The target was a 2Fe-2S ferredoxin-type domain-containing protein from Pseudomonadota.

Its sequence was: MALLKFVDFGGAEAQVEIDDGLSIMEGAVGAGIDGIDADCGGQLSCATCHVYLGEDWLDRVEPMSEEEDALLDFAVDRRPTSRLCCQITVHPEMDGMTIHIPATQATA

The starting design, an 85-residue minibinder, was: SMLLRRFAFYYNKIEAFRNDKLSAKDALRYMREALPLFESEMDASAFSDDIKRYIRYENDPEMQKKAAKLAAVRILKKMRRLANQ

Folding the sequences together gives this model.
Amino acid sequence: MALLKFVDFGGAEAQVEIDDGLSIMEGAVGAGIDGIDADCGGQLSCATCHVYLGEDWLDRVEPMSEEEDALLDFAVDRRPTSRLCCQITVHPEMDGMTIHIPATQATA
Amino acid sequence: SMLLRRFAFYYNKIEAFRNDKLSAKDALRYMREALPLFESEMDASAFSDDIKRYIRYENDPEMQKKAAKLAAVRILKKMRRLANQ
């Protein structure tokens, strides 16, 4: 289990406990976090679970697949820290990680 | 064998698109022609979604190329997996 902090575009914060083995997206949607639409449910057929990680976490999570990289080209306001959070599995080491929610998700 | 030659043909055409040696339109045609080689309902459904994305951006050639690139990434991944079985 890890306690993650979600920060929306306006700076509002919410902390969510997510069980090990769930994706960050699954935990966020299950807790009712706004701004992560997850239209495809993590099937890599949409770019609607787009988030920004802290730079110090980029190499501490699963590497981005070629498919995720290509799909992120359809995310709104892609940055070097962009990930699709359905592709990141929660581990206890992620306790205290901050997840930044973009202002807008792509249209499904 | 004939099946292996058909795989190689489509694989090379789709890779040519990724190397900017083939148009997005032609690449999508070859991807559609290759689908029966996969024998998977899931692959056909995923390709349908990729086509919808391509059509959605009909007035944005840069985004259409990116949509075709995503479809190519998916199909080439599947073809590589099947070649390794």
């Amino acid at each position: 289990m890890a306690l993650l902090k979600f920060v929306d575009f306006g700076g509002a914060e919410a902390q969510v406990e997510i069980d090990d083995g769930l994706s960050i997206m699954e935990g966020a949607v299950g807790a009712g976090i706004d701004g992560i639409d997850a239209d495809c449910g993590g099937q890599l057929s949409c770019a609607t679970c787009h988030v920004y990680l802290g730079e110090d976490w980029l190499d501490r999570v699963e590497p981005m697949s070629e498919e995720e990289d290509a799909l992120l080209d359809f995310a709104v306001d892609r940055r070097p820290t962009s990930r699709l959070c359905c592709q990141i599995t929660v581990h206890p080491e992620m306790d205290g990680m901050t997840i930044h929610i973009p202002a807008t998700q792509a249209t499904a | 064998s004939m099946l292996l030659r058909r795989f190689a043909f489509y694989y090379n055409k789709i890779e040519a698109f990724r190397n900017d040696k083939l148009s997005a339109k032609d690449a999508l045609r070859y991807m559609r022609e290759a689908l029966p080689l996969f024998e998977s309902e899931m692959d056909a459904s995923a390709f349908s979604d990729d086509i919808k994305r391509y059509i959605r951006y009909e007035n944005d050639p840069e985004m259409q190329k990116k949509a075709a690139k995503l479809a190519a990434v998916r199909i080439l991944k599947k073809m590589r997996r099947l070649a390794n079985q």

All the structures and outcomes here were predicted by computer, and none was tested experimentally.

The first mutant made two swaps in the binder, D49→R in helix 3 and V73→I in helix 4. Taken together, they were predicted to favor binding strongly, and this became the current lead. The starting design could not be placed reliably on the target. Now R49 lay against target C40 and S45, hydrogen-bonding to the serine, while I73 rested on target E66 and E67. Trading an acid for a base plausibly suited this acidic site, though neither swap was tried alone.

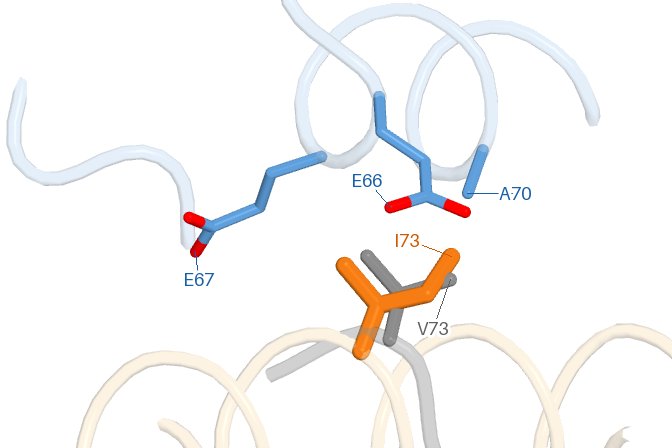
V73→I, with the old side chain in gray, the new one in orange, and target E66, E67 and A70 in blue. The close-ups each come from a single predicted structure, whose polar contacts are dashed; the discussion ignores those that don't recur across predictions.

Next came L76→R, in helix 4. Its predicted effect on target engagement was a large improvement, and it was kept. The leucine had no consistent partner, whereas the arginine formed a salt bridge with target E66, which binder R18 gave up. Binder K77 also took over from R74 in leaning on target E67. A long, positive side chain seemed well placed beside these glutamates.

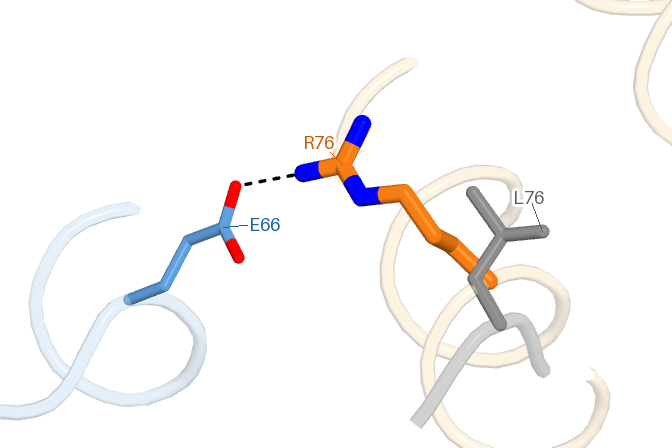
L76→R beside target E66.

The A46→T mutant in helix 3, set against the current lead, was predicted to be a far weaker binder and was dropped. The alanine had grazed target S45, but the threonine made no lasting contact, and binder K77 slipped off target E67. Those small changes did not readily explain so large a loss.

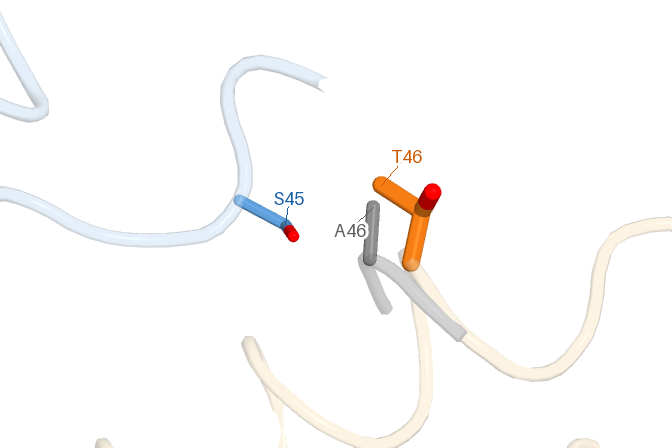
A46→T beside target S45.

So here was the deal with A46→Y in helix 3, combined with K66→F and R80→N in helix 4: predicted binding was much worse, and the lead stayed. K66 had rested on target D73, while A46 and R80 had brushed target S45 and E66, respectively. The mutant had no reliable docking position. Removing positive charges near acids could have hurt, as could the bulky tyrosine.

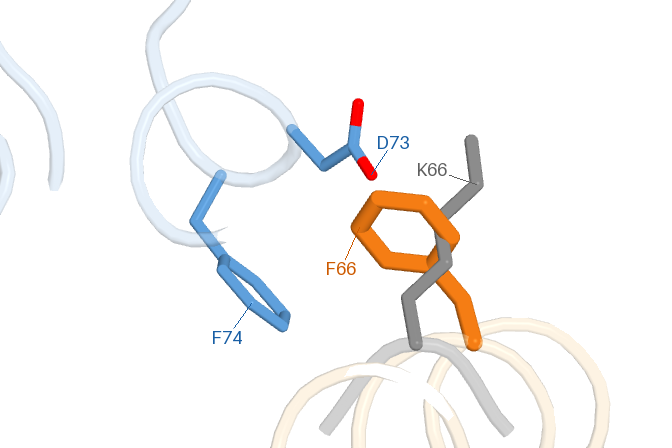
K66→F near target D73 and F74, with the mutant laid onto the earlier design's pose.

With R53→T in helix 3 and R74→K in helix 4, affinity was estimated to be far lower than the current lead's, and both were discarded. The lysine preserved the salt bridge to target E67 and the hydrogen bond to the backbone of target L44. The threonine still touched target F74 but lost the hydrogen bond to the backbone of target S45, perhaps for lack of reach. Binder A67 also left target F74, and binder K77 stopped resting on target E67.

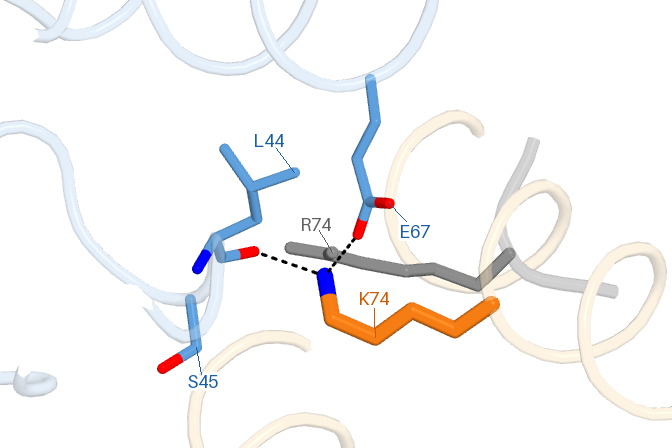
R74→K with target L44, S45 and E67.

With L70→M in helix 4, the binder's modelled hold on the target loosened, so leucine stayed. It had nestled among target A70, L71 and F74. Methionine touched target E67 instead of F74, and binder R74 lost its salt bridge to that glutamate. The compact, branched leucine apparently fitted this hydrophobic patch better.

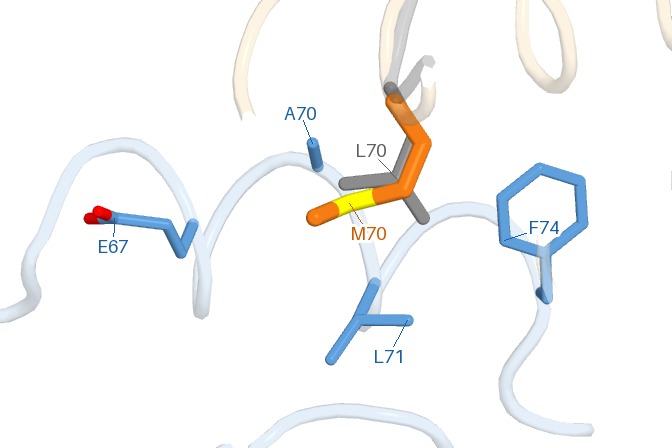
L70→M among target E67, A70, L71 and F74.

Taken as a pair, R53→M in helix 3 and R80→H in helix 4 were predicted to disfavor binding and were set aside. Methionine kept contact with target F74, but its side chain could not donate the hydrogen bond to target S45. Histidine lost a light touch on target E66. A new hydrogen bond from binder R56 to the backbone of target T107 seemingly did not compensate.

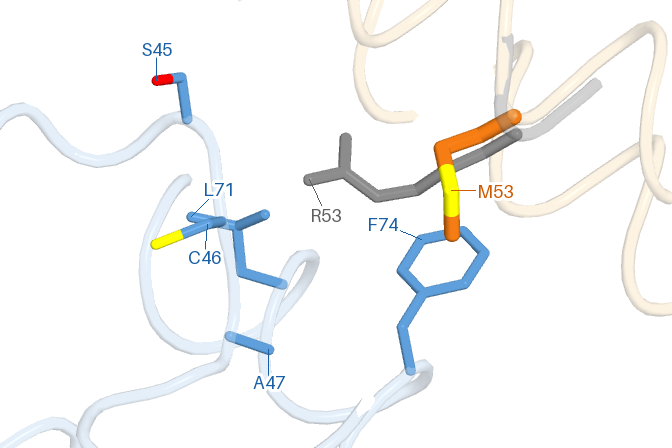
R53→M with target S45, C46, A47, L71 and F74.

Then came M42→F in helix 3 with R76→A in helix 4. Computed engagement fell sharply, and the lead was unchanged. Phenylalanine lost the methionine's contact with target Q43, alanine gave up the salt bridge to target E66, and binder K77 came away from target E67. Either swap could have been responsible.

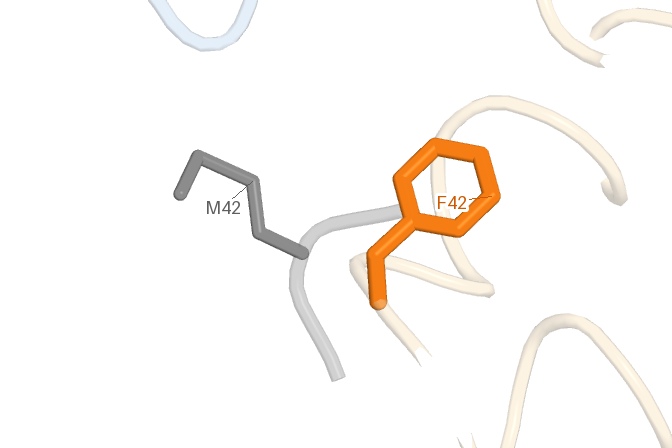
M42→F, with the old binder laid onto the new pose and no target residue close enough to draw.

The single M42→I mutant, set against the current lead, was predicted to be a much weaker binder and was also dropped. Like phenylalanine, isoleucine lost target Q43. Being hydrophobic was apparently not enough here, and methionine's flexible reach may have mattered.

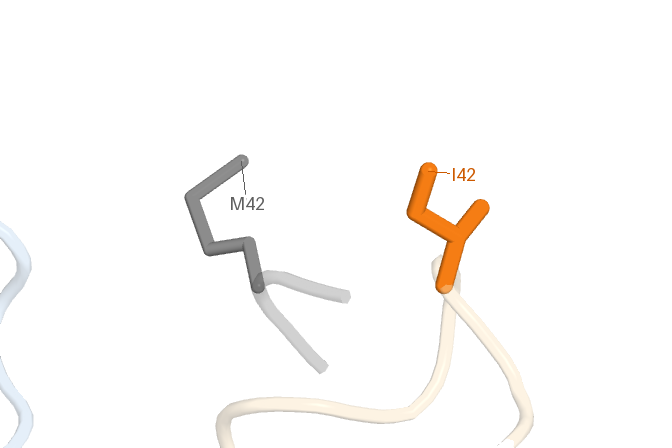
M42→I, with the old binder laid onto the new pose and no target residue near enough to show.

Here was the deal with I73→Y in helix 4: it was predicted to bind far worse, so isoleucine stayed. Tyrosine still touched target E66 and E67 and added target A70. But binder L70 lost that same alanine, and binder R74 lost its salt bridge to target E67. The ring seemed to gain its contact at its neighbors' expense.

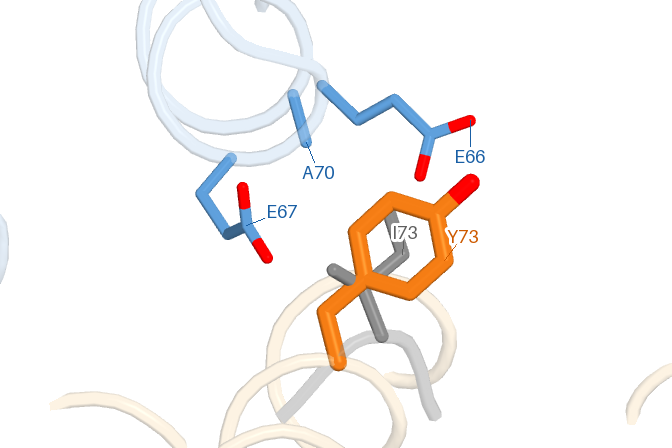
I73→Y with target E66, E67 and A70.

For I73→N, affinity was estimated to be far below the current lead's, and the swap was discarded. Isoleucine had lain along target E66 and E67, whereas asparagine left no dependable binding arrangement. Together with the tyrosine result, this suggested a need for a moderately sized, nonpolar side chain against the glutamates' carbon stems.

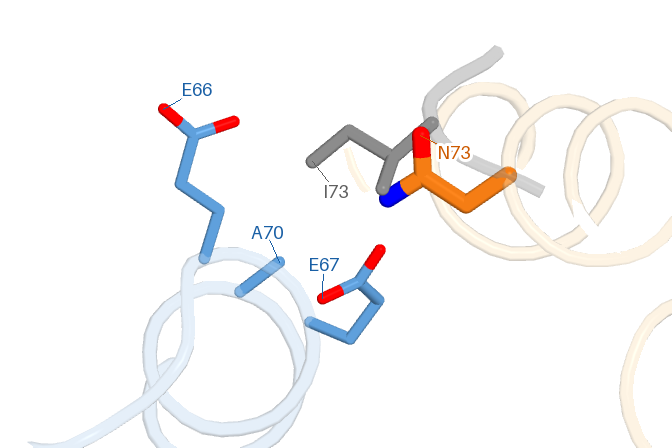
I73→N with target E66, E67 and A70.

With R6→K in helix 1, P36→L in helix 2 and A46→T in helix 3, the binder's predicted hold tightened, and this became the current lead. Positions 6 and 36 had no persistent target contact before or after. T46 now sat against target S45, which alanine had only grazed. Yet A46→T alone had fared much worse, so its company mattered. Replacing a helical proline might have steadied the fold, but no mutant isolated that swap.

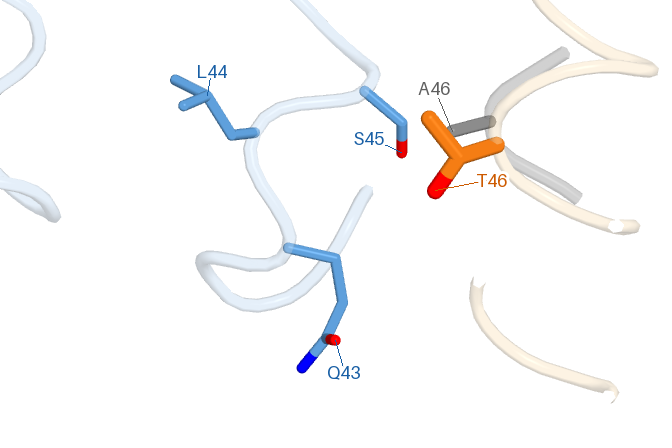
A46→T with target Q43, L44 and S45.

Taken together, R49→Y in helix 3 and A67→G and R74→Q in helix 4 were predicted to disfavor binding heavily, and none was kept. R49 had rested on target S45, A67 had touched target F74, and R74 had bonded to target L44 and E67. The mutant could not be docked with confidence. Lost positive charge and a helix-loosening glycine were both plausible causes.

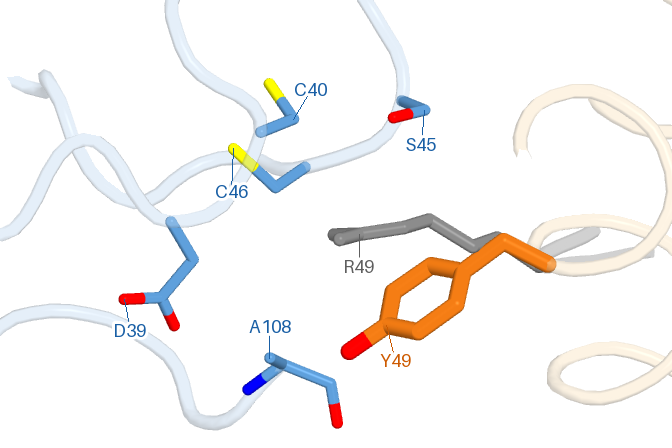
R49→Y with target D39, C40, S45, C46 and A108.

The effect of A67→R alone on predicted engagement was a large reduction, so alanine stayed. It had sat directly against target F74, and with arginine no convincing complex emerged. There was probably no room for a long, charged side chain beside that ring.

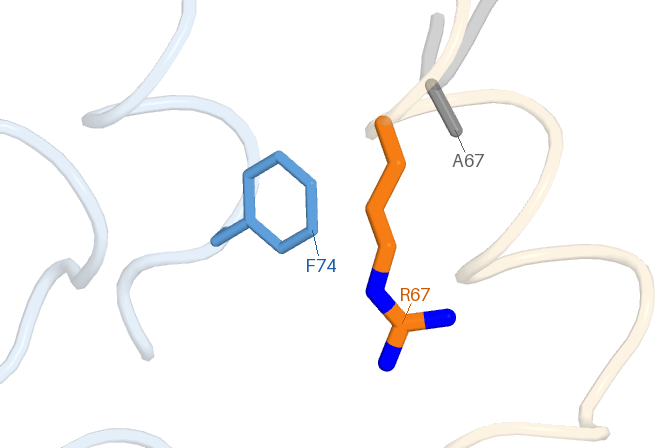
A67→R beside target F74.

The mutant with R49→M in helix 3 and I73→H and R76→H in helix 4, set against the current lead, was a far weaker binder by prediction and was dropped. Position 49 moved from target S45 to A108. H73 stayed on target E66 and E67, but H76 lost the salt bridge to E66. Binder R56 picked up target T107, while binder L70 and K77 no longer rested on target A70 and E67, respectively. Losing two arginines may have hurt, though the swaps could not be separated.

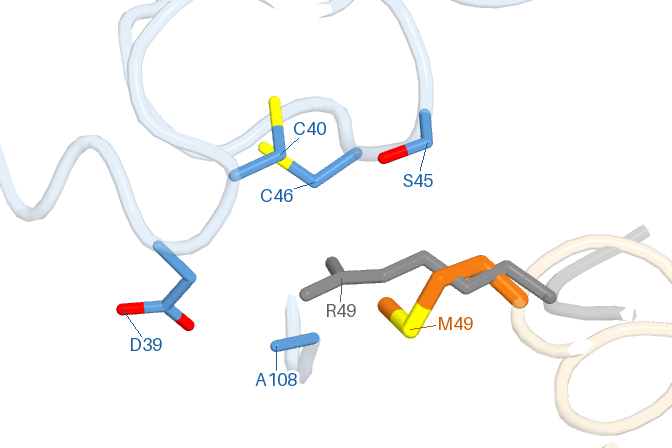
R49→M with target D39, C40, S45, C46 and A108.

So here was the deal with K77→N in helix 4: predicted binding was about the same, and the current lead kept its lysine. K77 had lain against target E67 and formed a salt bridge with it. Asparagine hydrogen-bonded to that glutamate instead, which apparently sufficed.

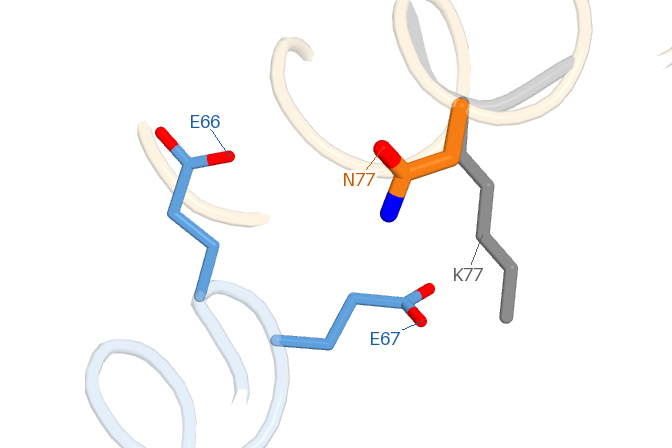
K77→N with target E66 and E67.

The best design overall carried R6→K, P36→L, A46→T, D49→R, V73→I and L76→R. It had a confidently modelled interface and was predicted to bind far better than the start.

Its sequence was: SMLLRKFAFYYNKIEAFRNDKLSAKDALRYMREALLLFESEMDASTFSRDIKRYIRYENDPEMQKKAAKLAAIRIRKKMRRLANQ

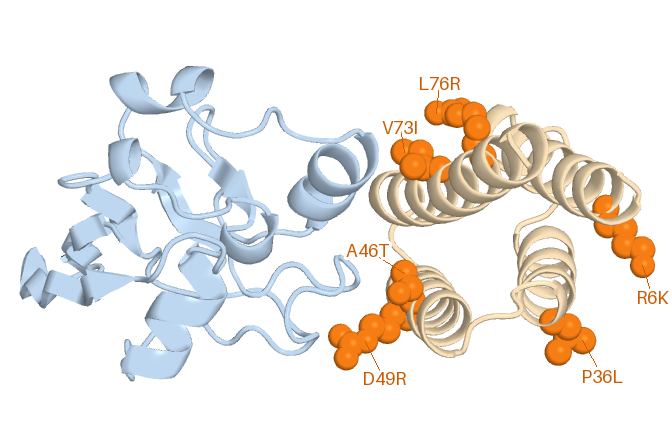
The whole final complex, with the target in pale blue, the binder in pale orange, and side chains that differ from the start as orange spheres.

So what did this target want? The predictions favored positive charge on binder helix 4 facing the target's glutamates, with R76 and R80 pairing with target E66, and R74 and K77 with target E67. Position 76 gave the clearest evidence, while 77 tolerated a neutral hydrogen-bonding side chain. They also favored closely fitting nonpolar residues: I73 along those glutamates, L70 on target A70 and L71, and a small A67 against target F74, a ring also contacted by binder R53, Y57, M63 and K66.

On helix 3, the predictions favored a flexible M42 reaching target Q43, and arginines at 49 and 53 beside target S45, although those arginines were only changed alongside other swaps. Threonine at 46 was favored only in company with K6 and L36. The things to avoid were stripping positive charge from several interface positions, a ring or a branch at 42, arginine at 67, methionine at 70, and either a bulky aromatic or a small polar side chain at 73.